Designing a nanobody against a blue copper domain protein

The target is a blue (type 1) copper domain-containing protein from an unclassified Gemmatimonadota bacterium: MPLHLKRFAPWFHGAGRTSVPPAAVAGVAADVRMAIYKFGTDSVTIAAGQAVRWINDDPVEHTVTFDGTEGGSPVLPHNGTFIHRFDKPGRYTYHCTPHPFMKGVVIVK

The starting binder is a nanobody of 119 residues: QVQLAETGGGLVQPGGARTLSCAASESISNALVAGWYRQAPGKPRELVAEILKDGKIHYGDSLKGRFTISRDNAANTVNLQMNNLAPEDTALYYCNALYWLDGEPKLYWGQGTQVTVSS

Predicted starting complex, target first:
């Protein structure tokens, strides 16, 4: 059985432009929605090696900007998403840069 | 409960100017953010401009520097000066404001005022 058939299965499923849809990202353990100038779950707990996905439901632009050295998202328009994996246990606080009163935390065990 | 009331809409010729005003029933100096949005027919609502409590201003990308937001604490208004108006600026313009009330942020919207740019 040719190995090529297995390699072409993703392409055969018709992902004609970009690859796998964002909702199918392995290791995403939590979704945080940004709405009404708030992180919808301002505290999430995940395991080391897992990721969080942020989704901007607001008509305004937001960011996920970590308070430490982790960096952050680009500017996220309406429906924009950002995924970040956390490899080390710890408490990771973050905010929205244009709206610094928006705050959240990821707790990684 | 905060009330926001927009005025200043109407018909304007291309190249014209117009000032929109948003009057707030609570002190606008206490809003965490206040701003102007617009919605053209068949399009999503988009940011025009916002002003934060500390005075920092953000503009929407499509405005090309033609619009200026200001806050007048004495008149209790948030104002949008629009210059060099074009047909693509035709929209329903809304103001909003975010206040801390009862220990949490609450977002209020006005009813909107129509701006129509026609030749």

The site is made of target loops, chiefly Ile36 to Lys38, Pro59 to Glu61, and Thr97 to Phe101. The nanobody meets it with all three complementarity-determining regions (CDRs) and part of its framework. Residues are numbered sequentially along each chain, without an antibody numbering scheme.

All structures and outcomes here are computed, and none has been confirmed by experiment. Each new design is compared with the working design, the best one so far, which at first is the starting nanobody. Mutations are always in the binder.

1. The first design combines Val33→Ile in CDR1 with Leu98→Gly in CDR3. Val33 rests against target Tyr37, and Leu98 against target Tyr37 and Phe101. The result is a much poorer predicted binder, and both mutations are dropped. No reliable complex emerges. Glycine removes a hydrophobic side chain from two aromatic rings, a plausible cause, though the bulkier isoleucine may contribute.

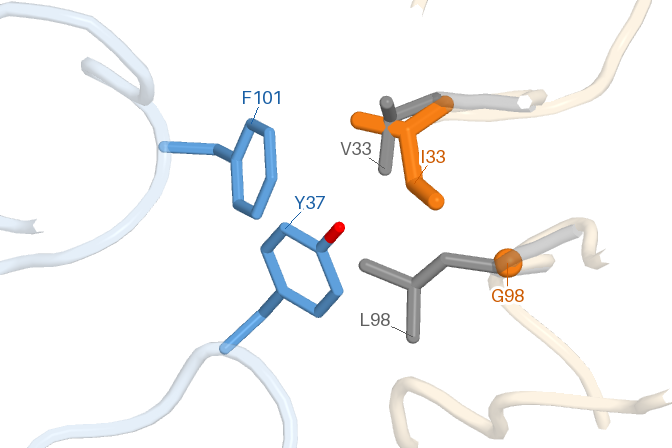
Val33→Ile and Leu98→Gly near target Tyr37 and Phe101, with old side chains in gray, new ones in orange and target residues in blue. Throughout, dashed lines are the polar contacts of just the one model drawn; the text goes by what most predictions agree on, which may be fewer bonds.

2. Glu50→Val in CDR2 is paired with Asn96→Lys in CDR3. Glu50 hydrogen-bonds to target Tyr37 and His99 and also lies against His99, while Asn96 has no consistent contact. The pair is expected to hurt badly and is discarded. The binder's placement becomes uncertain. Valine cannot make glutamate's hydrogen bonds, which may explain the loss, but the added lysine charge cannot be ruled out.

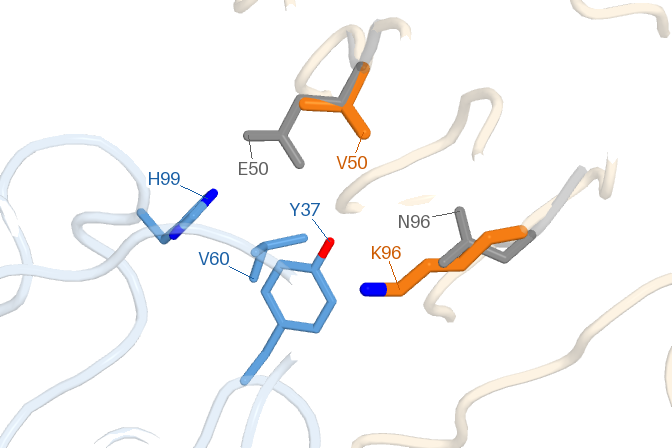
Glu50→Val and Asn96→Lys, with target Tyr37, Val60 and His99.

3. Pro105→Asn changes a CDR3 residue that leans on target Lys38. This is a predicted gain, and it becomes the working design. The binder shifts, and Asn105 hydrogen-bonds to the backbone of target Ile36 and Tyr37. Binder Val33 now also reaches target Phe101, while binder Arg45 and Trp109 meet target Trp11. An amide can donate and accept hydrogen bonds, as proline's ring cannot, so it probably suits this exposed stretch of backbone.

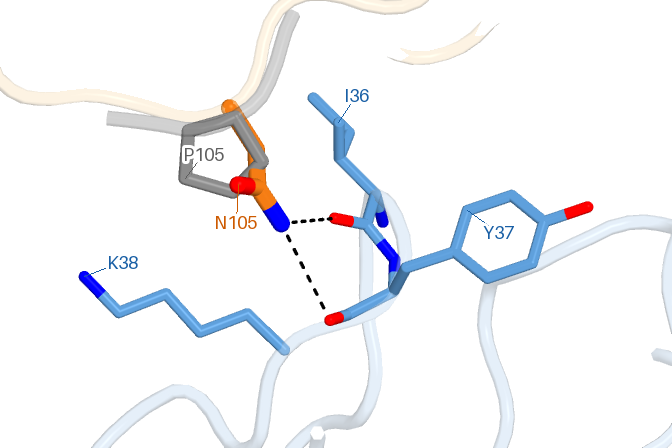
Pro105→Asn beside target Ile36, Tyr37 and Lys38.

4. Leu52→Glu and Lys56→Asn both lie in CDR2. Leu52 only grazes the target loop from Pro98 to Phe101, and Lys56 has no regular partner. The combination is computed to be strongly unfavorable and is set aside. The prediction settles on no clear binding mode. A carboxylate beside a largely nonpolar loop could be costly to bury, although the two mutations are not separated.

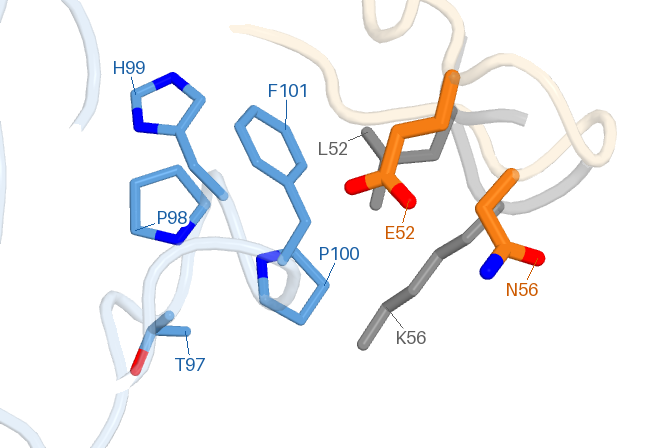
Leu52→Glu and Lys56→Asn beside the target loop from Thr97 to Phe101.

5. Val33→Gly is tried together with Lys56→Asn. Val33 touches target Tyr37 and Phe101, whereas Lys56 makes no lasting contact. The outcome is a large predicted loss, so the working design stands. There is no trustworthy arrangement to inspect. Glycine would leave a gap beside the two rings, but Lys56→Asn is shared with design 4 and could matter in both.

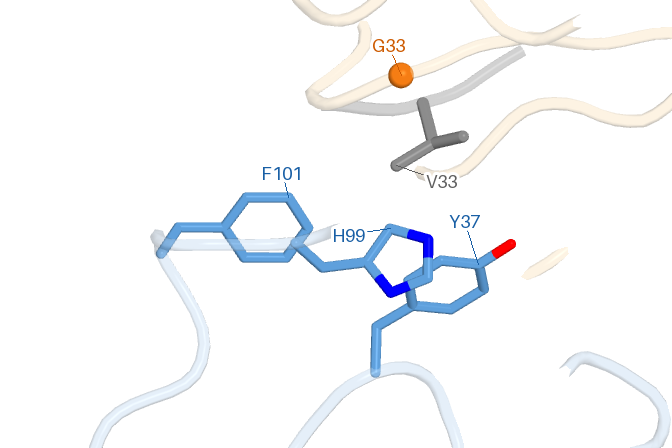
Val33→Gly near target Tyr37, His99 and Phe101.

6. Two CDR3 positions change, Asn96→Trp and Leu98→Asp. Asn96 has no steady partner, and Leu98 sits against target Tyr37 and Phe101. Together they are predicted to be very harmful, and neither is kept. The complex is left poorly defined. Aspartate puts a charge where leucine covered aromatic surface, and tryptophan may be too large for its position.

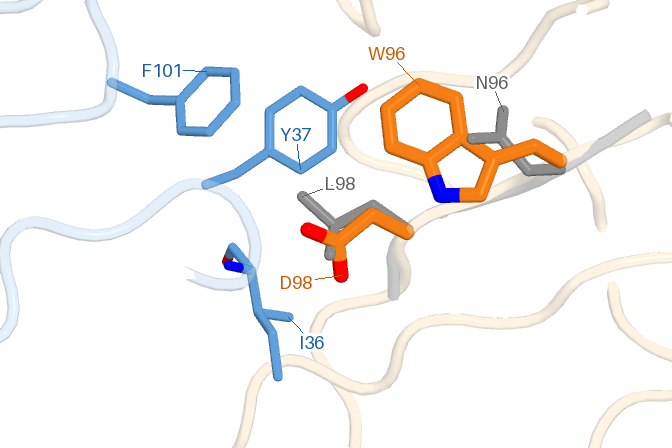
Leu98→Asp and Asn96→Trp, with target Ile36, Tyr37 and Phe101.

7. Leu32→Phe in CDR1 accompanies Glu50→Tyr. Leu32 contacts target Phe101, and Glu50 hydrogen-bonds to target Tyr37 and His99. This design is a far poorer predicted binder and goes no further. It finds no dependable position on the target. Tyrosine can hydrogen-bond, but it is neutral and much larger than glutamate, so it may not reproduce the same geometry. The new phenylalanine could also crowd the site.

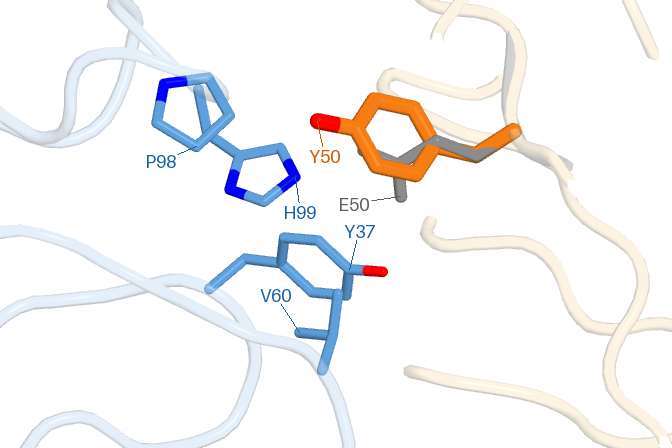
Glu50→Tyr among target Tyr37, Val60, Pro98 and His99.

8. This design carries Leu32→Ile, Leu98→Phe and, in CDR3, Leu107→Ala. Leu32 touches target Phe101, Leu98 touches target Tyr37 and Phe101, and Leu107 touches target Ile36. The set is expected to hurt greatly and is rejected. No convincing complex forms. All three replacements are nonpolar, which suggests that shape matters as well as hydrophobicity at one or more of these positions.

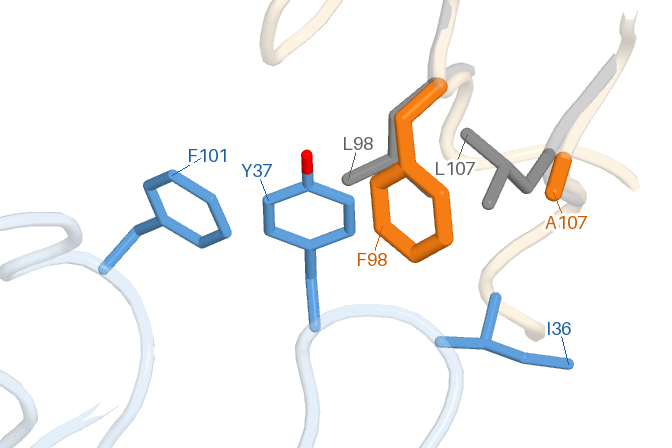
Leu98→Phe and Leu107→Ala near target Ile36, Tyr37 and Phe101.

9. Asn105→Gly removes the side chain from the residue that hydrogen-bonds to the backbone of target Ile36 and Tyr37. A large predicted loss follows, and asparagine stays. The binder moves, Gly105 merely brushes target Ile36, and binder Trp109 leaves target Trp11. Since glycine also lacks proline's ring, the gain in design 3 probably comes from what asparagine adds, beyond simply freeing the loop.

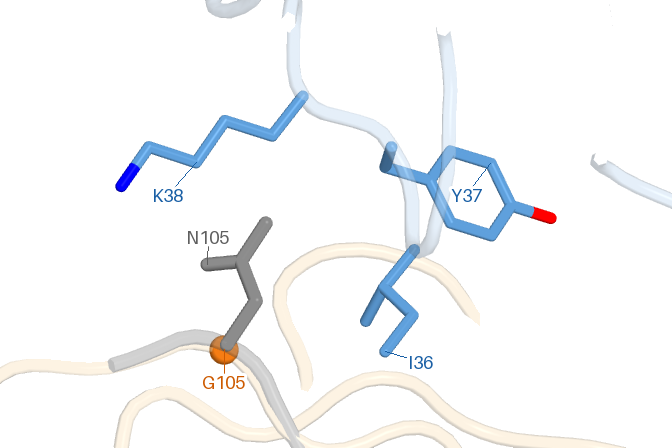
Asn105→Gly beside target Ile36, Tyr37 and Lys38.

10. Glu50→Val, Leu52→Ile and Asn105→Trp come together. Glu50 hydrogen-bonds to target Tyr37 and His99, Leu52 skims target Pro98 to Phe101, and Asn105 bonds to the backbone of target Ile36 and Tyr37. The trio is computed to be highly unfavorable and is not retained. The docking is too uncertain to read. Giving up hydrogen bonds at two separate places is a likely cause, though no single mutation can be blamed.

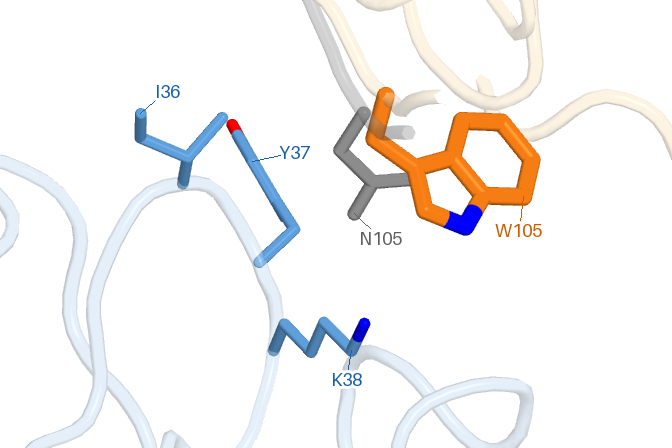
Asn105→Trp with target Ile36, Tyr37 and Lys38.

11. Leu98→Gln alone replaces the leucine lying against target Tyr37 and Phe101. It is predicted to be very harmful, and leucine remains. Even this single mutation leaves no well-defined complex. Glutamine is near leucine in size but ends in a polar amide, so the position appears to need nonpolar packing. That reading also fits the glycine and aspartate of designs 1 and 6.

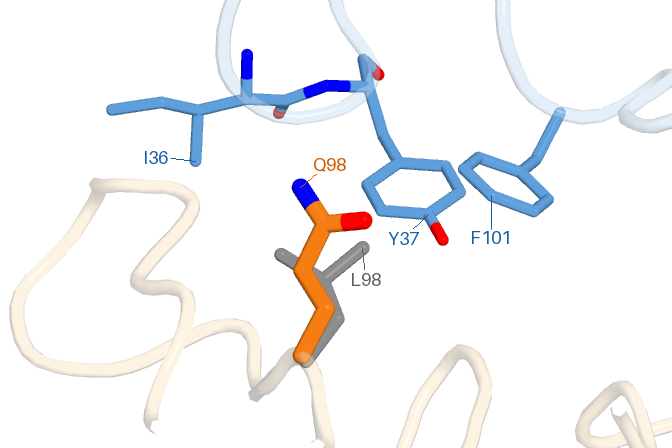
Leu98→Gln near target Ile36, Tyr37 and Phe101.

12. The next mutations are Val33→Trp, Leu52→Trp and Leu107→Val. Val33 meets target Tyr37 and Phe101, Leu52 lightly touches target Pro98 to Phe101, and Leu107 meets target Ile36. They give a much poorer predicted binder and are dropped. The binder has no clear seat on the target. Two tryptophans may overfill the space around target Phe101, while the shorter valine may fall short of Ile36.

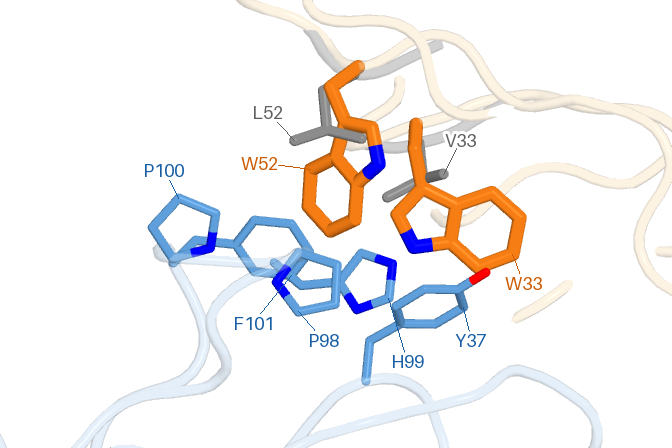
Leu52→Trp and Val33→Trp, with target Tyr37 and Pro98 to Phe101.

13. His58→Lys in CDR2 joins Leu98→Tyr and Leu107→Thr. His58 lies against target Pro98, Leu98 against target Tyr37 and Phe101, and Leu107 against target Ile36. The predicted loss is large, leaving the working design unchanged. No credible binding mode is found. Each mutation brings a charged or hydroxyl group to a packing contact, and any of them could disturb it.

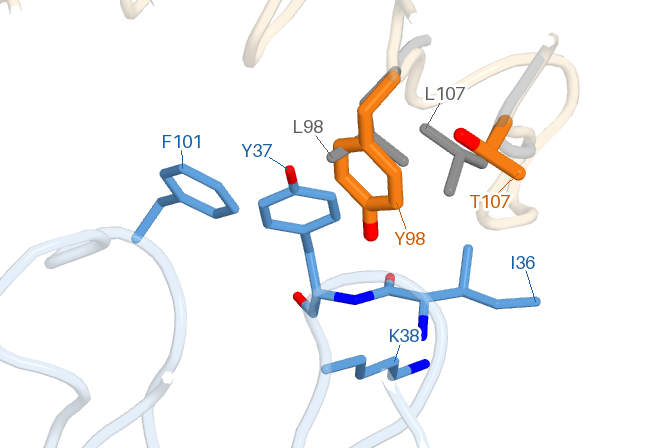
Leu98→Tyr and Leu107→Thr near target Ile36, Tyr37, Lys38 and Phe101.

14. His58→Arg is combined with Leu98→Phe, altering the contact with target Pro98 and the one with target Tyr37 and Phe101. The pair is expected to hurt severely and is discarded. The new contacts cannot be assigned reliably. Together with designs 8 and 13, this hints that a ring fits position 98 less well than leucine does, but each of those designs has other mutations too.

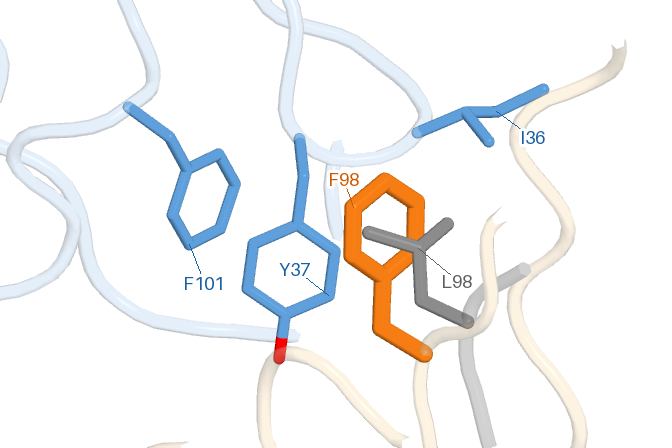
Leu98→Phe beside target Ile36, Tyr37 and Phe101.

15. Asn105→Trp now appears alone, replacing the residue bonded to the backbone of target Ile36 and Tyr37. It is computed to be strongly unfavorable and is not adopted. The binder shifts, and Trp105 lies on target Lys38, as proline did. Binder His58 gains a hydrogen bond to the backbone of target Pro98, but binder Arg45 and Trp109 lose target Trp11. Bulk apparently cannot substitute for asparagine's hydrogen bonds.

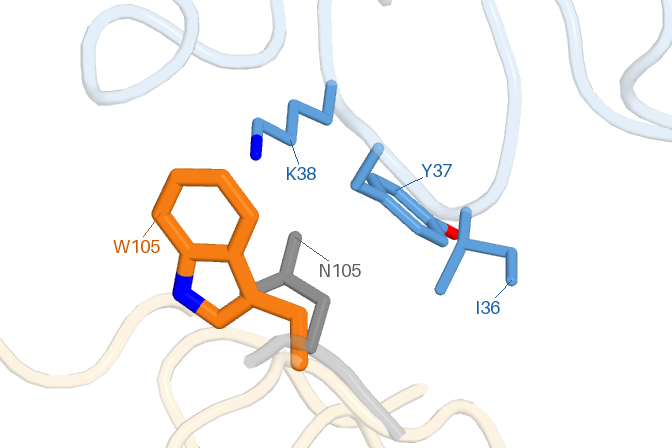
Asn105→Trp beside target Ile36, Tyr37 and Lys38.

16. His58→Asn is paired with Asn96→Met. His58 rests on target Pro98, and Asn96 has no consistent contact. This is a better predicted binder and becomes the working design. Asn58 keeps the packing on Pro98 and hydrogen-bonds to its backbone, while Met96 reaches target Tyr37. Binder Leu52 now packs against target Phe101 and binder Lys56 against target Pro98, although the contacts with target Trp11 disappear. A compact amide plausibly suits the backbone, and flexible, nonpolar methionine the ring, but their contributions cannot be separated.

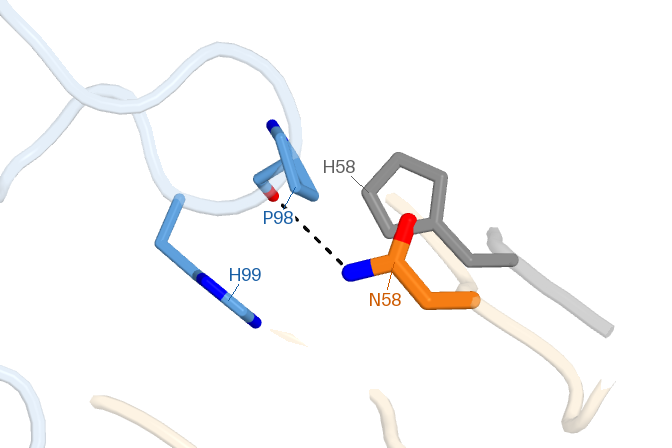
His58→Asn beside target Pro98 and His99.

17. Ile57→Lys in CDR2 comes with Leu101→Arg and Lys106→Val in CDR3. None of the original residues touches the target consistently. The set is predicted to be helpful and is carried forward. The new residues make no steady contact either, and the binder's framework Tyr37 loses its packing on target Val60. The contacts do not explain this gain.

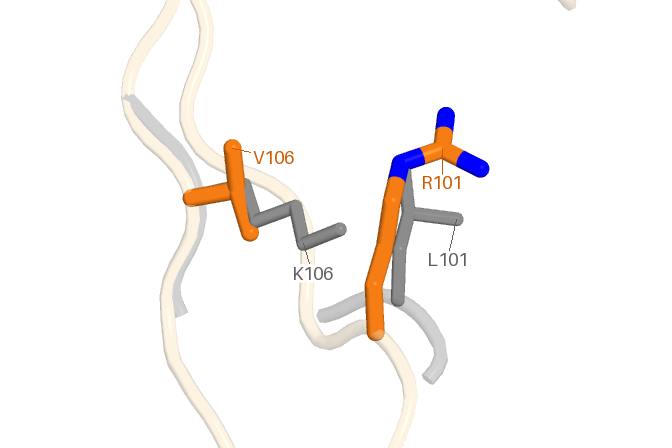
Lys106→Val and Leu101→Arg, with no target residue close enough to be drawn.

Design 17 is the best overall, a far better predicted binder than the start, with a confidently modelled interface. It carries Pro105→Asn, His58→Asn, Asn96→Met, Ile57→Lys, Leu101→Arg and Lys106→Val.

Its sequence is: QVQLAETGGGLVQPGGARTLSCAASESISNALVAGWYRQAPGKPRELVAEILKDGKKNYGDSLKGRFTISRDNAANTVNLQMNNLAPEDTALYYCMALYWRDGENVLYWGQGTQVTVSS

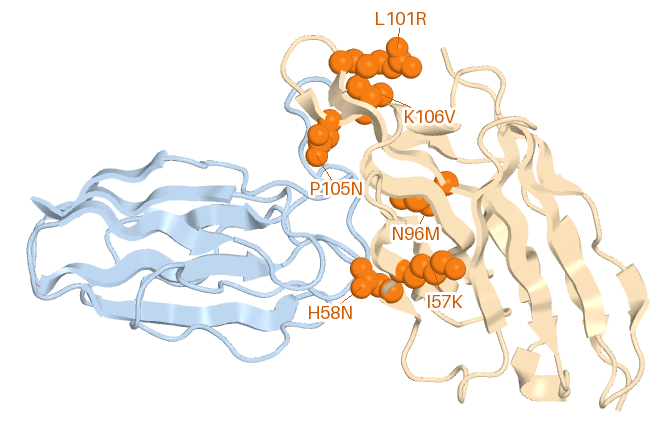
The final complex, with the target in pale blue, the binder in pale orange and the side chains that differ from the start as orange spheres.

The predictions favor a binder that covers target Tyr37 and Phe101 with nonaromatic, hydrophobic side chains. Binder Leu98 and Val33 touch both rings, Met96 adds to Tyr37, and Leu32 and Leu52 add to Phe101. The evidence is firmest for Leu98, where a lone polar replacement causes a large predicted loss.

Around this patch, the predictions favor well-placed hydrogen bonds. Binder Asn105 bonds to the backbone of target Ile36 and Tyr37, and is preferred to proline, glycine and tryptophan. Binder Asn58 bonds to the backbone of target Pro98, with Lys56 lying against target Pro98 and Pro100. Binder Glu50 bonds to target Tyr37 and His99, and the framework Tyr37 also bonds to target Tyr37. The target's Trp11 seems dispensable, and the like charges of binder Asp61 and target Glu61 remain close together and untested.

The clearest things to avoid are a polar side chain at binder position 98 and the loss of the amide at 105. More tentatively, because these mutations only come in combinations, the predictions also disfavor replacing Glu50, shortening Leu107, putting long cationic side chains at 58, and putting glycine, charges or large rings into the hydrophobic patch.